Client: The target is a bacterial head fiber protein: MATEETLGGVKATAAGEGDTVEVKIGEDGKLYAPAYPTDATESVSGLVKMAVNQADSIAEDTATLVTDFNALLAKLKAAGLMAADEE

The starting binder is a 92-residue minibinder: SPELDAEAQALADAFTDADVEEVAAAAAGGNPKKLIKLVKKLTKRIQKLLKKLSKANGGEDIVDVTSKQFRAILKQVKIAQKLQKVLVKAAS

Co-folded model of the target and the binder:
């Protein structure tokens, strides 16, 4: 237990695989982590979710091709790369 | 990575509005084999771009991209939207 008259400790879970963000102690004695990256924009680098892979189309007619193509678009929408309502 | 930026740009530039017009012309001219071939080519390029970005980031499904890479993705997404409209009309 930390008090104003005694030195205290911090209790935390041990770092696991992928816990690579360094935490720093400010002059106020508080723990600070760097800001997490944000989503990419056309002007600023950032995070993008990749769409789930789709097998190559074997369509031999237009109707089947449209079905395969719409499945690809659904995957792009699920990843957030395309607006959910088209048009 | 400037090399990855250039590669993403090249993939995005490989299928343009002119190619969408070619698909529309194939549909109007009753050439379904040409239409199918062109659309399959685009879908492979979209997935190739995304796969390259994922691989460059260790195969993760959430990746850090430059603004240039993101613009390349959006360019291909816009082309795909235009193609959908053409294909739905052709299949009706």
């Amino acid at each position: 237990m930390a008090t104003e008259e005694t030195l205290g400790g911090v209790k935390a879970t041990a770092a696991g695989e992928g816990d690579t963000v360094e935490v720093k102690i400010g002059e106020d004695g508080k723990l600070y982590a760097p800001a997490y990256p944000t989503d990419a924009t056309e002007s600023v680098s950032g995070l993008v979710k990749m769409a789930v892979n789709q097998a190559d189309s074997i369509a031999e007619d237009t109707a089947t091709l449209v079905t395969d193509f719409n499945a690809l678009l659904a995957k792009l929408k699920a990843a957030g790369l395309m607006a959910a309502d088209e048009e | 990575s400037p090399e990855l930026d250039a590669e993403a740009q090249a993939l995005a530039d490989a299928f343009t509005d002119a190619d969408v017009e070619e698909v529309a012309a194939a549909a109007a001219g009753g050439n379904p084999k040409k239409l199918i071939k062109l659309v399959k080519k685009l879908t492979k390029r979209i997935q190739k771009l995304l796969k390259k970005l994922s691989k460059a980031n260790g195969g993760e499904d959430i990746v850090d991209v430059t603004s240039k890479q993101f613009r390349a993705i959006l360019k291909q997404v816009k082309i795909a939207q235009k193609l959908q409209k053409v294909l739905v009309k052709a299949a009706s």

How does it sit?

Consultant: The binder's third and fourth helices lie against the target's helical face around L65 and F69. A binder strand pairs with the target's strand at G46 and V48, and binder F70 rests against target A40, T41, E42 and V48. Every structure and outcome here is a model's prediction, untested by experiment.

Client: If the first candidate changes the binder's V to T at position 39 and Q to R at position 81, does binding suffer?

Consultant: No, predicted binding improves, making this the baseline. T39 keeps valine's contacts with target L65 and F69. R81 still touches target M82 and adds a salt bridge to D85, a plausible but unisolated source of the gain.

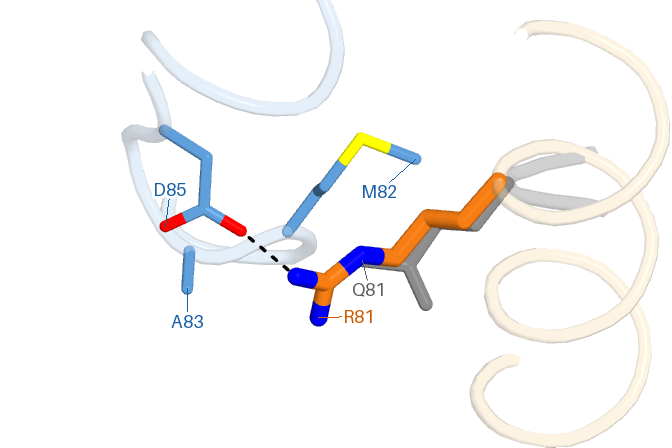
Q to R at position 81 near target M82, A83 and D85, with old side chains gray, new ones orange and target residues blue. In every panel, a dashed line is a polar contact in that particular model; some don't hold up in repeat predictions, and the text doesn't count them.

Client: Does L to Y at position 35, T to W at 39, K to R at 40 and A to S at 90 bind better or worse than the baseline?

Consultant: Far worse, by prediction, with no reliable placement on the target. Tryptophan may be too bulky where T39 meets target L65 and F69.

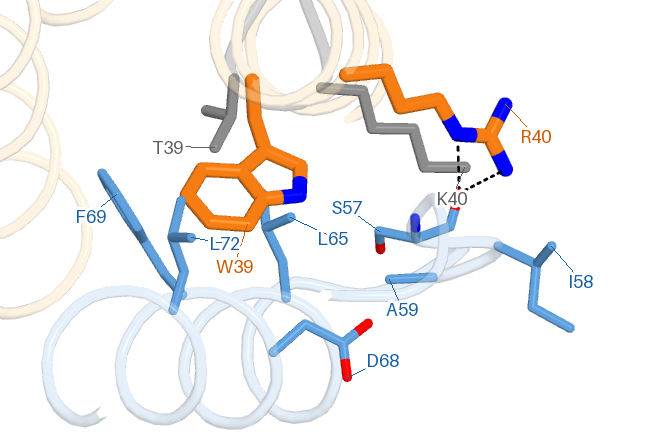
T to W at position 39 and K to R at 40, near target A59, L65 and F69.

Client: With T to V at position 39, E to M at 60, I to W at 62 and T to N at 66, does it hold more firmly?

Consultant: No, far less firmly in the model, which finds no convincing arrangement. The starting design accommodates V39, so suspicion falls elsewhere, perhaps on tryptophan replacing I62 against target L47 and K49.

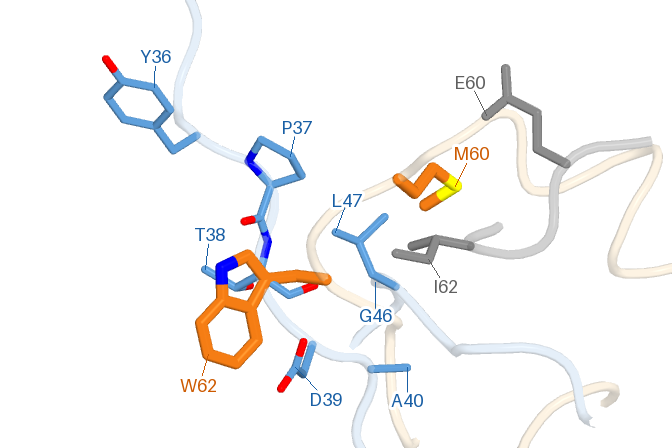
I to W at position 62 and E to M at 60, overlaid on the baseline's pose near target G46 and L47.

Client: Tell me whether Q to M at position 47, L to Y at 50, V to I at 63 and R to H at 71 gains or loses affinity.

Consultant: It loses much predicted affinity, and its position is uncertain. Methionine cannot reproduce Q47's hydrogen bond to target Q54's backbone, and tyrosine may crowd target M50 and L81.

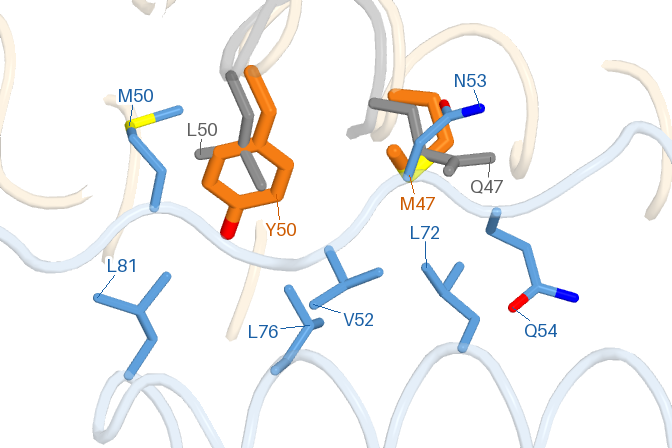
L to Y at position 50 and Q to M at 47, near target M50, Q54 and L81.

Client: Up, down or flat: binding after D to V at position 64, T to S at 66 and S to P at 67?

Consultant: Flat, as computed, so the baseline stays. V64 trades a hydrogen bond to target G46 for packing there and on P37. P67 adds target S45 to serine's contacts with S43 and V44, while binder T39 and L42 lose target F69.

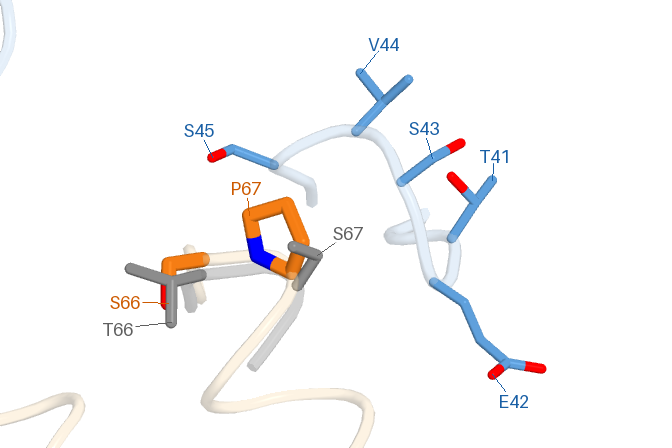
S to P at position 67 and T to S at 66, beside target S43, V44 and S45.

Client: Is I to Y at position 36, I to Q at 62 and R to Y at 71 harmful or helpful?

Consultant: Very harmful, the model predicts. Y36 adds hydrogen bonds to the target backbone from E60 to T62, but Q62 loses target K49, and Y71 gives up arginine's hold on target E42. Those losses may outweigh the additions.

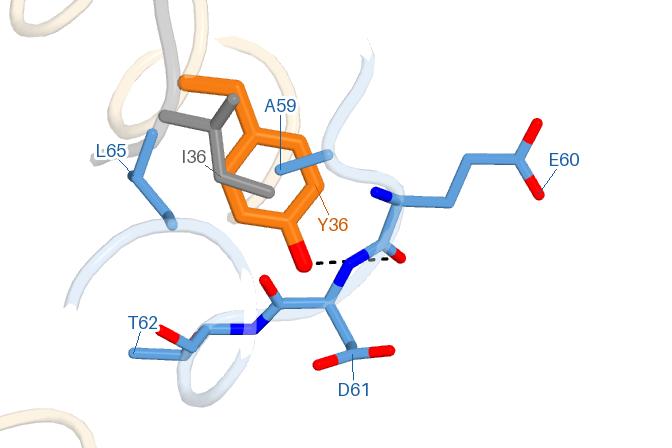
I to Y at position 36, near target E60, D61, T62 and L65.

Client: If we change E to S at position 60 and L to N at 74, does binding suffer?

Consultant: No, predicted binding holds steady, and the baseline stands. Position 60 only grazes target M50 either way. N74 replaces leucine's packing on target E42 with a hydrogen bond, while binder I73 loses target L81.

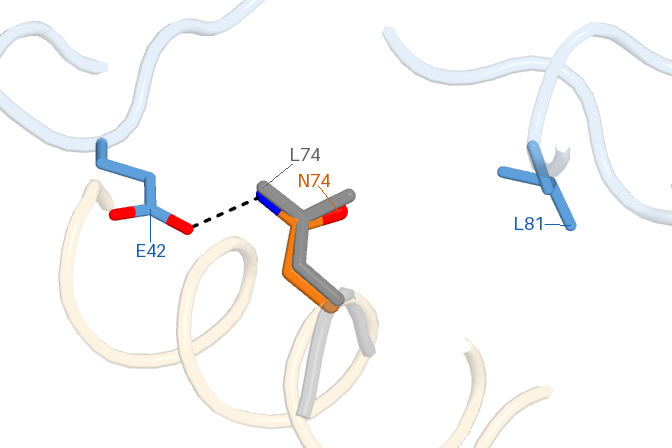
L to N at position 74, near target E42 and L81.

Client: Better or worse with S to K at position 54, D to N at 64, S to D at 67 and F to L at 70?

Consultant: Predicted binding is far worse. Leucine only brushes target V44 and V48, apparently underfilling phenylalanine's place. D67 loses target S43 and V44, and binder R71 leaves target E42.

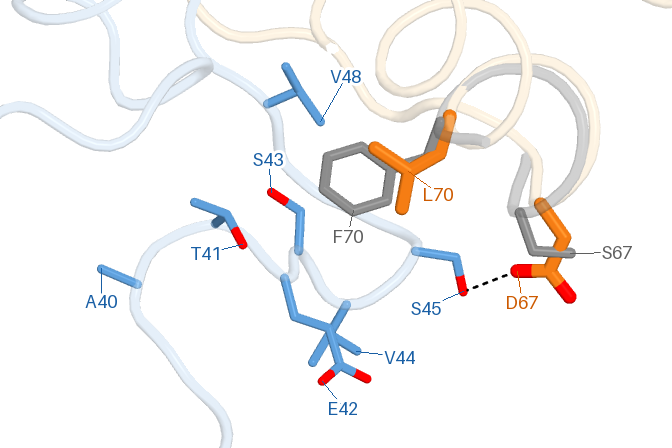
F to L at position 70 and S to D at 67, near target A40 through S45 and V48.

Client: Is the hold firmer with T to V at position 39 and V to S at 63?

Consultant: No, it is predicted to be far weaker, without a dependable pose. Since V39 fits the starting design, serine is the likelier cause: it favors strands less than valine and offers target M50 little nonpolar surface.

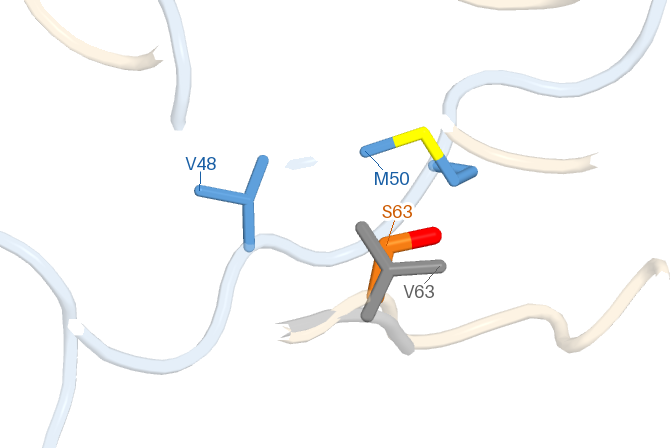
V to S at position 63, beside target V48 and M50.

Client: Tell me whether K to Y at position 51 and V to D at 65 gains or loses affinity.

Consultant: Computed affinity drops sharply, and no trustworthy complex emerges. K51's hydrogen bond to target N53 is given up, and aspartate would probably bury a charge where V65 meets target V48.

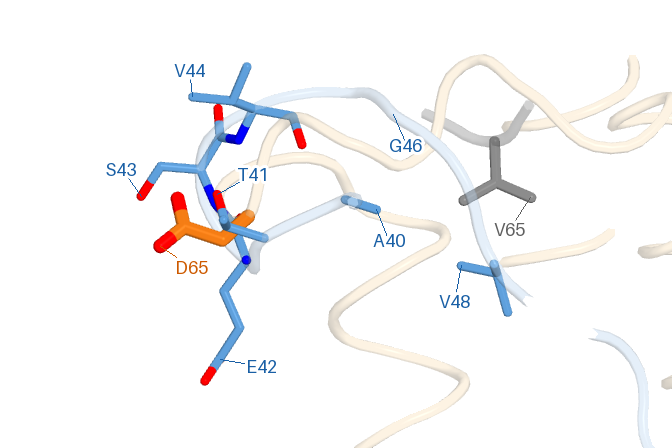
V to D at position 65, overlaid on the baseline's pose near target G46 and V48.

Client: Up, down or flat after T to S at position 43, E to S at 60, T to S at 66 and S to P at 67?

Consultant: Up, by prediction, and this becomes the baseline. The smaller S43 eases off target F69 and L72, binder I46 gains target L76, and P67 again reaches target S45. The last three changes all appear in neutral candidates, which hints at position 43 without isolating it.

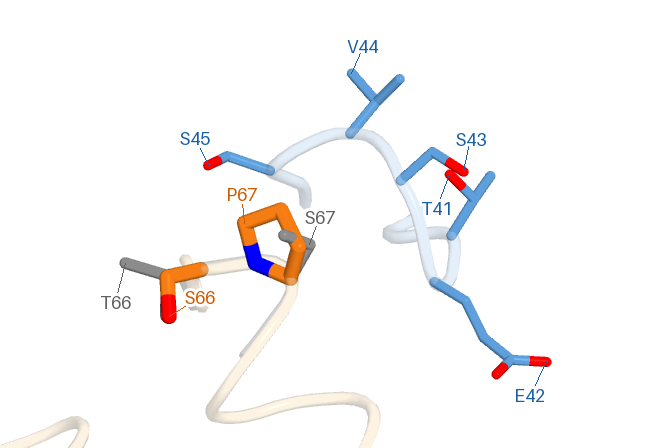
S to P at position 67 and T to S at 66, near target T41 through S45.

Client: Is P to I at position 67 with F to K at 70 harmful or helpful?

Consultant: Severely harmful in the model. I67 loses target V44, and K70 retains only target A40. A flexible, charged chain seems a poor substitute for the ring.

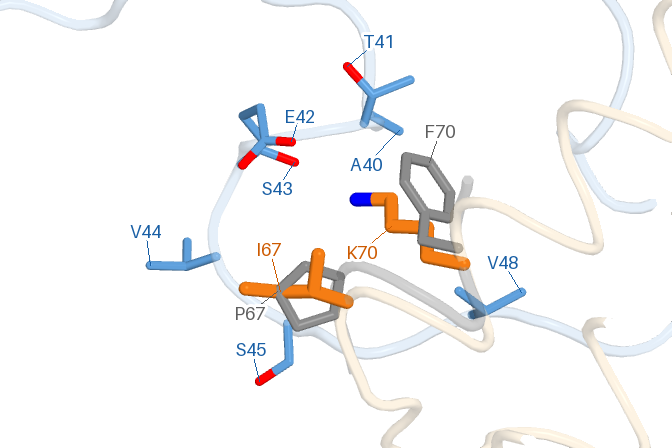
F to K at position 70 and P to I at 67, near target A40, V44 and V48.

Client: If we change P to S at position 67, F to L at 70, R to Q at 81 and Q to Y at 84, does binding suffer?

Consultant: Yes, predicted binding suffers greatly. L70 loses target E42 and V48, and Q81 forfeits the salt bridge to target D85. Y84 preserves glutamine's hydrogen bond to target N70.

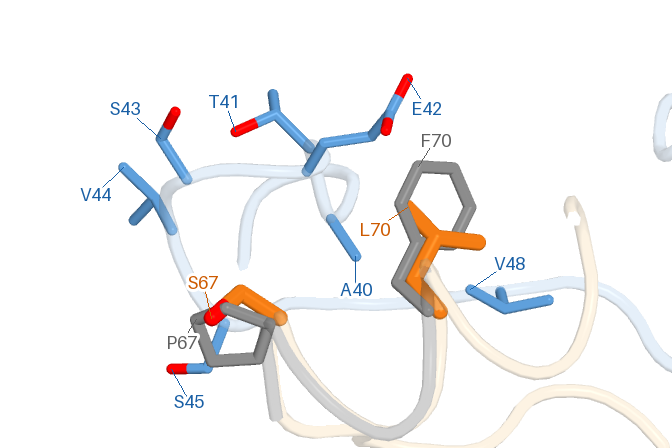
P to S at position 67 and F to L at 70, near target E42, S45 and V48.

Client: Better or worse with D to E at position 17, D to V at 64 and L to N at 74?

Consultant: Better, as computed, so all three enter the baseline. Position 17 has no steady target contact. V64 packs on target G46 instead of hydrogen bonding, and N74 hydrogen bonds to target E42. Both appear in neutral candidates too, so contacts alone don't explain the gain.

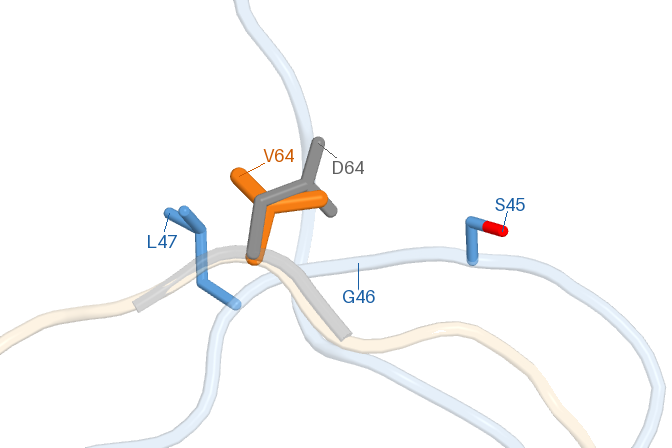
D to V at position 64, beside target S45, G46 and L47.

Client: Does it hold more firmly with K to H at position 44, F to S at 70 and Q to M at 84?

Consultant: No, less firmly, the model says. Little S70 hardly reaches target A40 through E42. M84 keeps packing on target F69 and L73 but loses the hydrogen bond to N70.

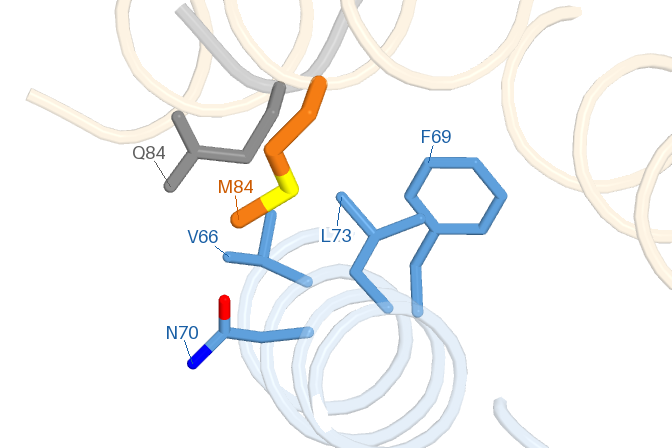
Q to M at position 84, near target F69, N70 and L73.

Client: Tell me whether F to L at position 70, R to P at 71 and L to R at 83 gains or loses affinity.

Consultant: It loses predicted affinity. L70 again falls short of packing on target V48, P71 lacks arginine's hydrogen bond to target E42's backbone, and R83 brings charge against target F69.

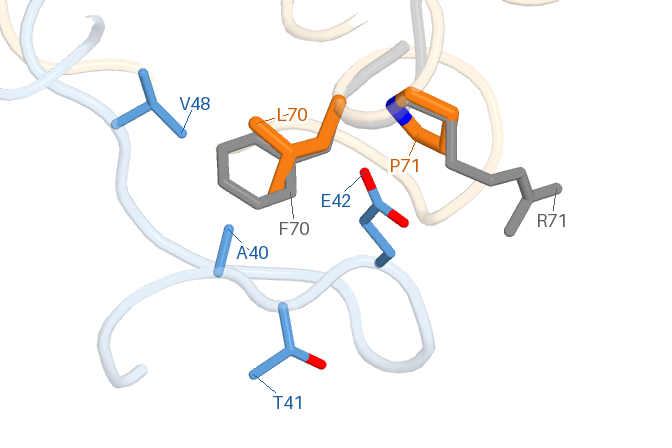
F to L at position 70 and R to P at 71, near target E42 and V48.

Client: Up, down or flat after L to F at position 42, V to T at 63, V to I at 65 and L to F at 83?

Consultant: Down, by prediction. The strand pairing survives, and both phenylalanines touch target F69 as the leucines do. Binder I36 and K40 shift contacts, perhaps from crowding, but the cause is unclear.

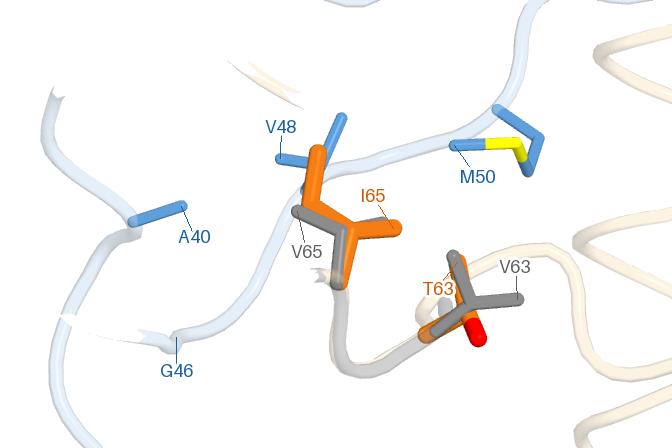
V to I at position 65 and V to T at 63, near target G46, V48 and M50.

Client: Which design comes out best?

Consultant: The baseline carrying E17, T39, S43, S60, V64, S66, P67, N74 and R81. It has a confidently modelled interface and far better predicted binding than the start: SPELDAEAQALADAFTEADVEEVAAAAAGGNPKKLIKLTKKLSKRIQKLLKKLSKANGGSDIVVVSPKQFRAINKQVKIARKLQKVLVKAAS

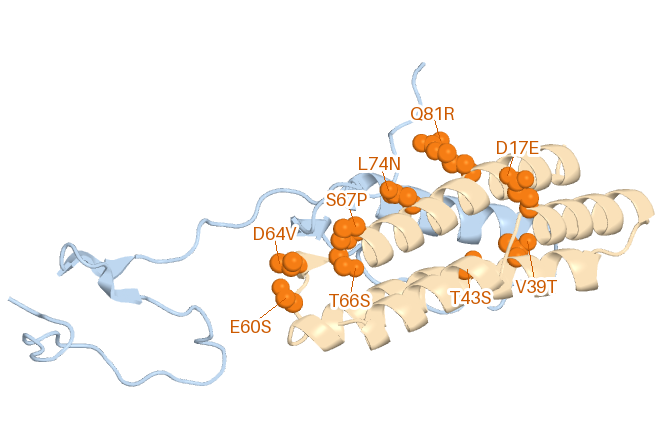
The final complex, target pale blue and binder pale orange, with side chains that differ from the start as orange spheres.

Client: What does this target want from a binder?

Consultant: The predictions favor valines at binder positions 63 and 65, pairing with the target's strand and covering its M50 and V48. They favor phenylalanine at 70, where every replacement loses packing on target V48. Against target L65 and F69, they favor modest side chains: I36, T39, L42, L83 and L87. Around the edges, they favor polar partners: Q47 for target Q54, R71 and N74 for target E42, R81 for target D85, and Q84 for target N70.

Avoid polar or charged replacements at 63 and 65, losing the ring at 70, and added aromatic bulk at 39, 50 or 62. Because changes always come in groups, these preferences remain inferences.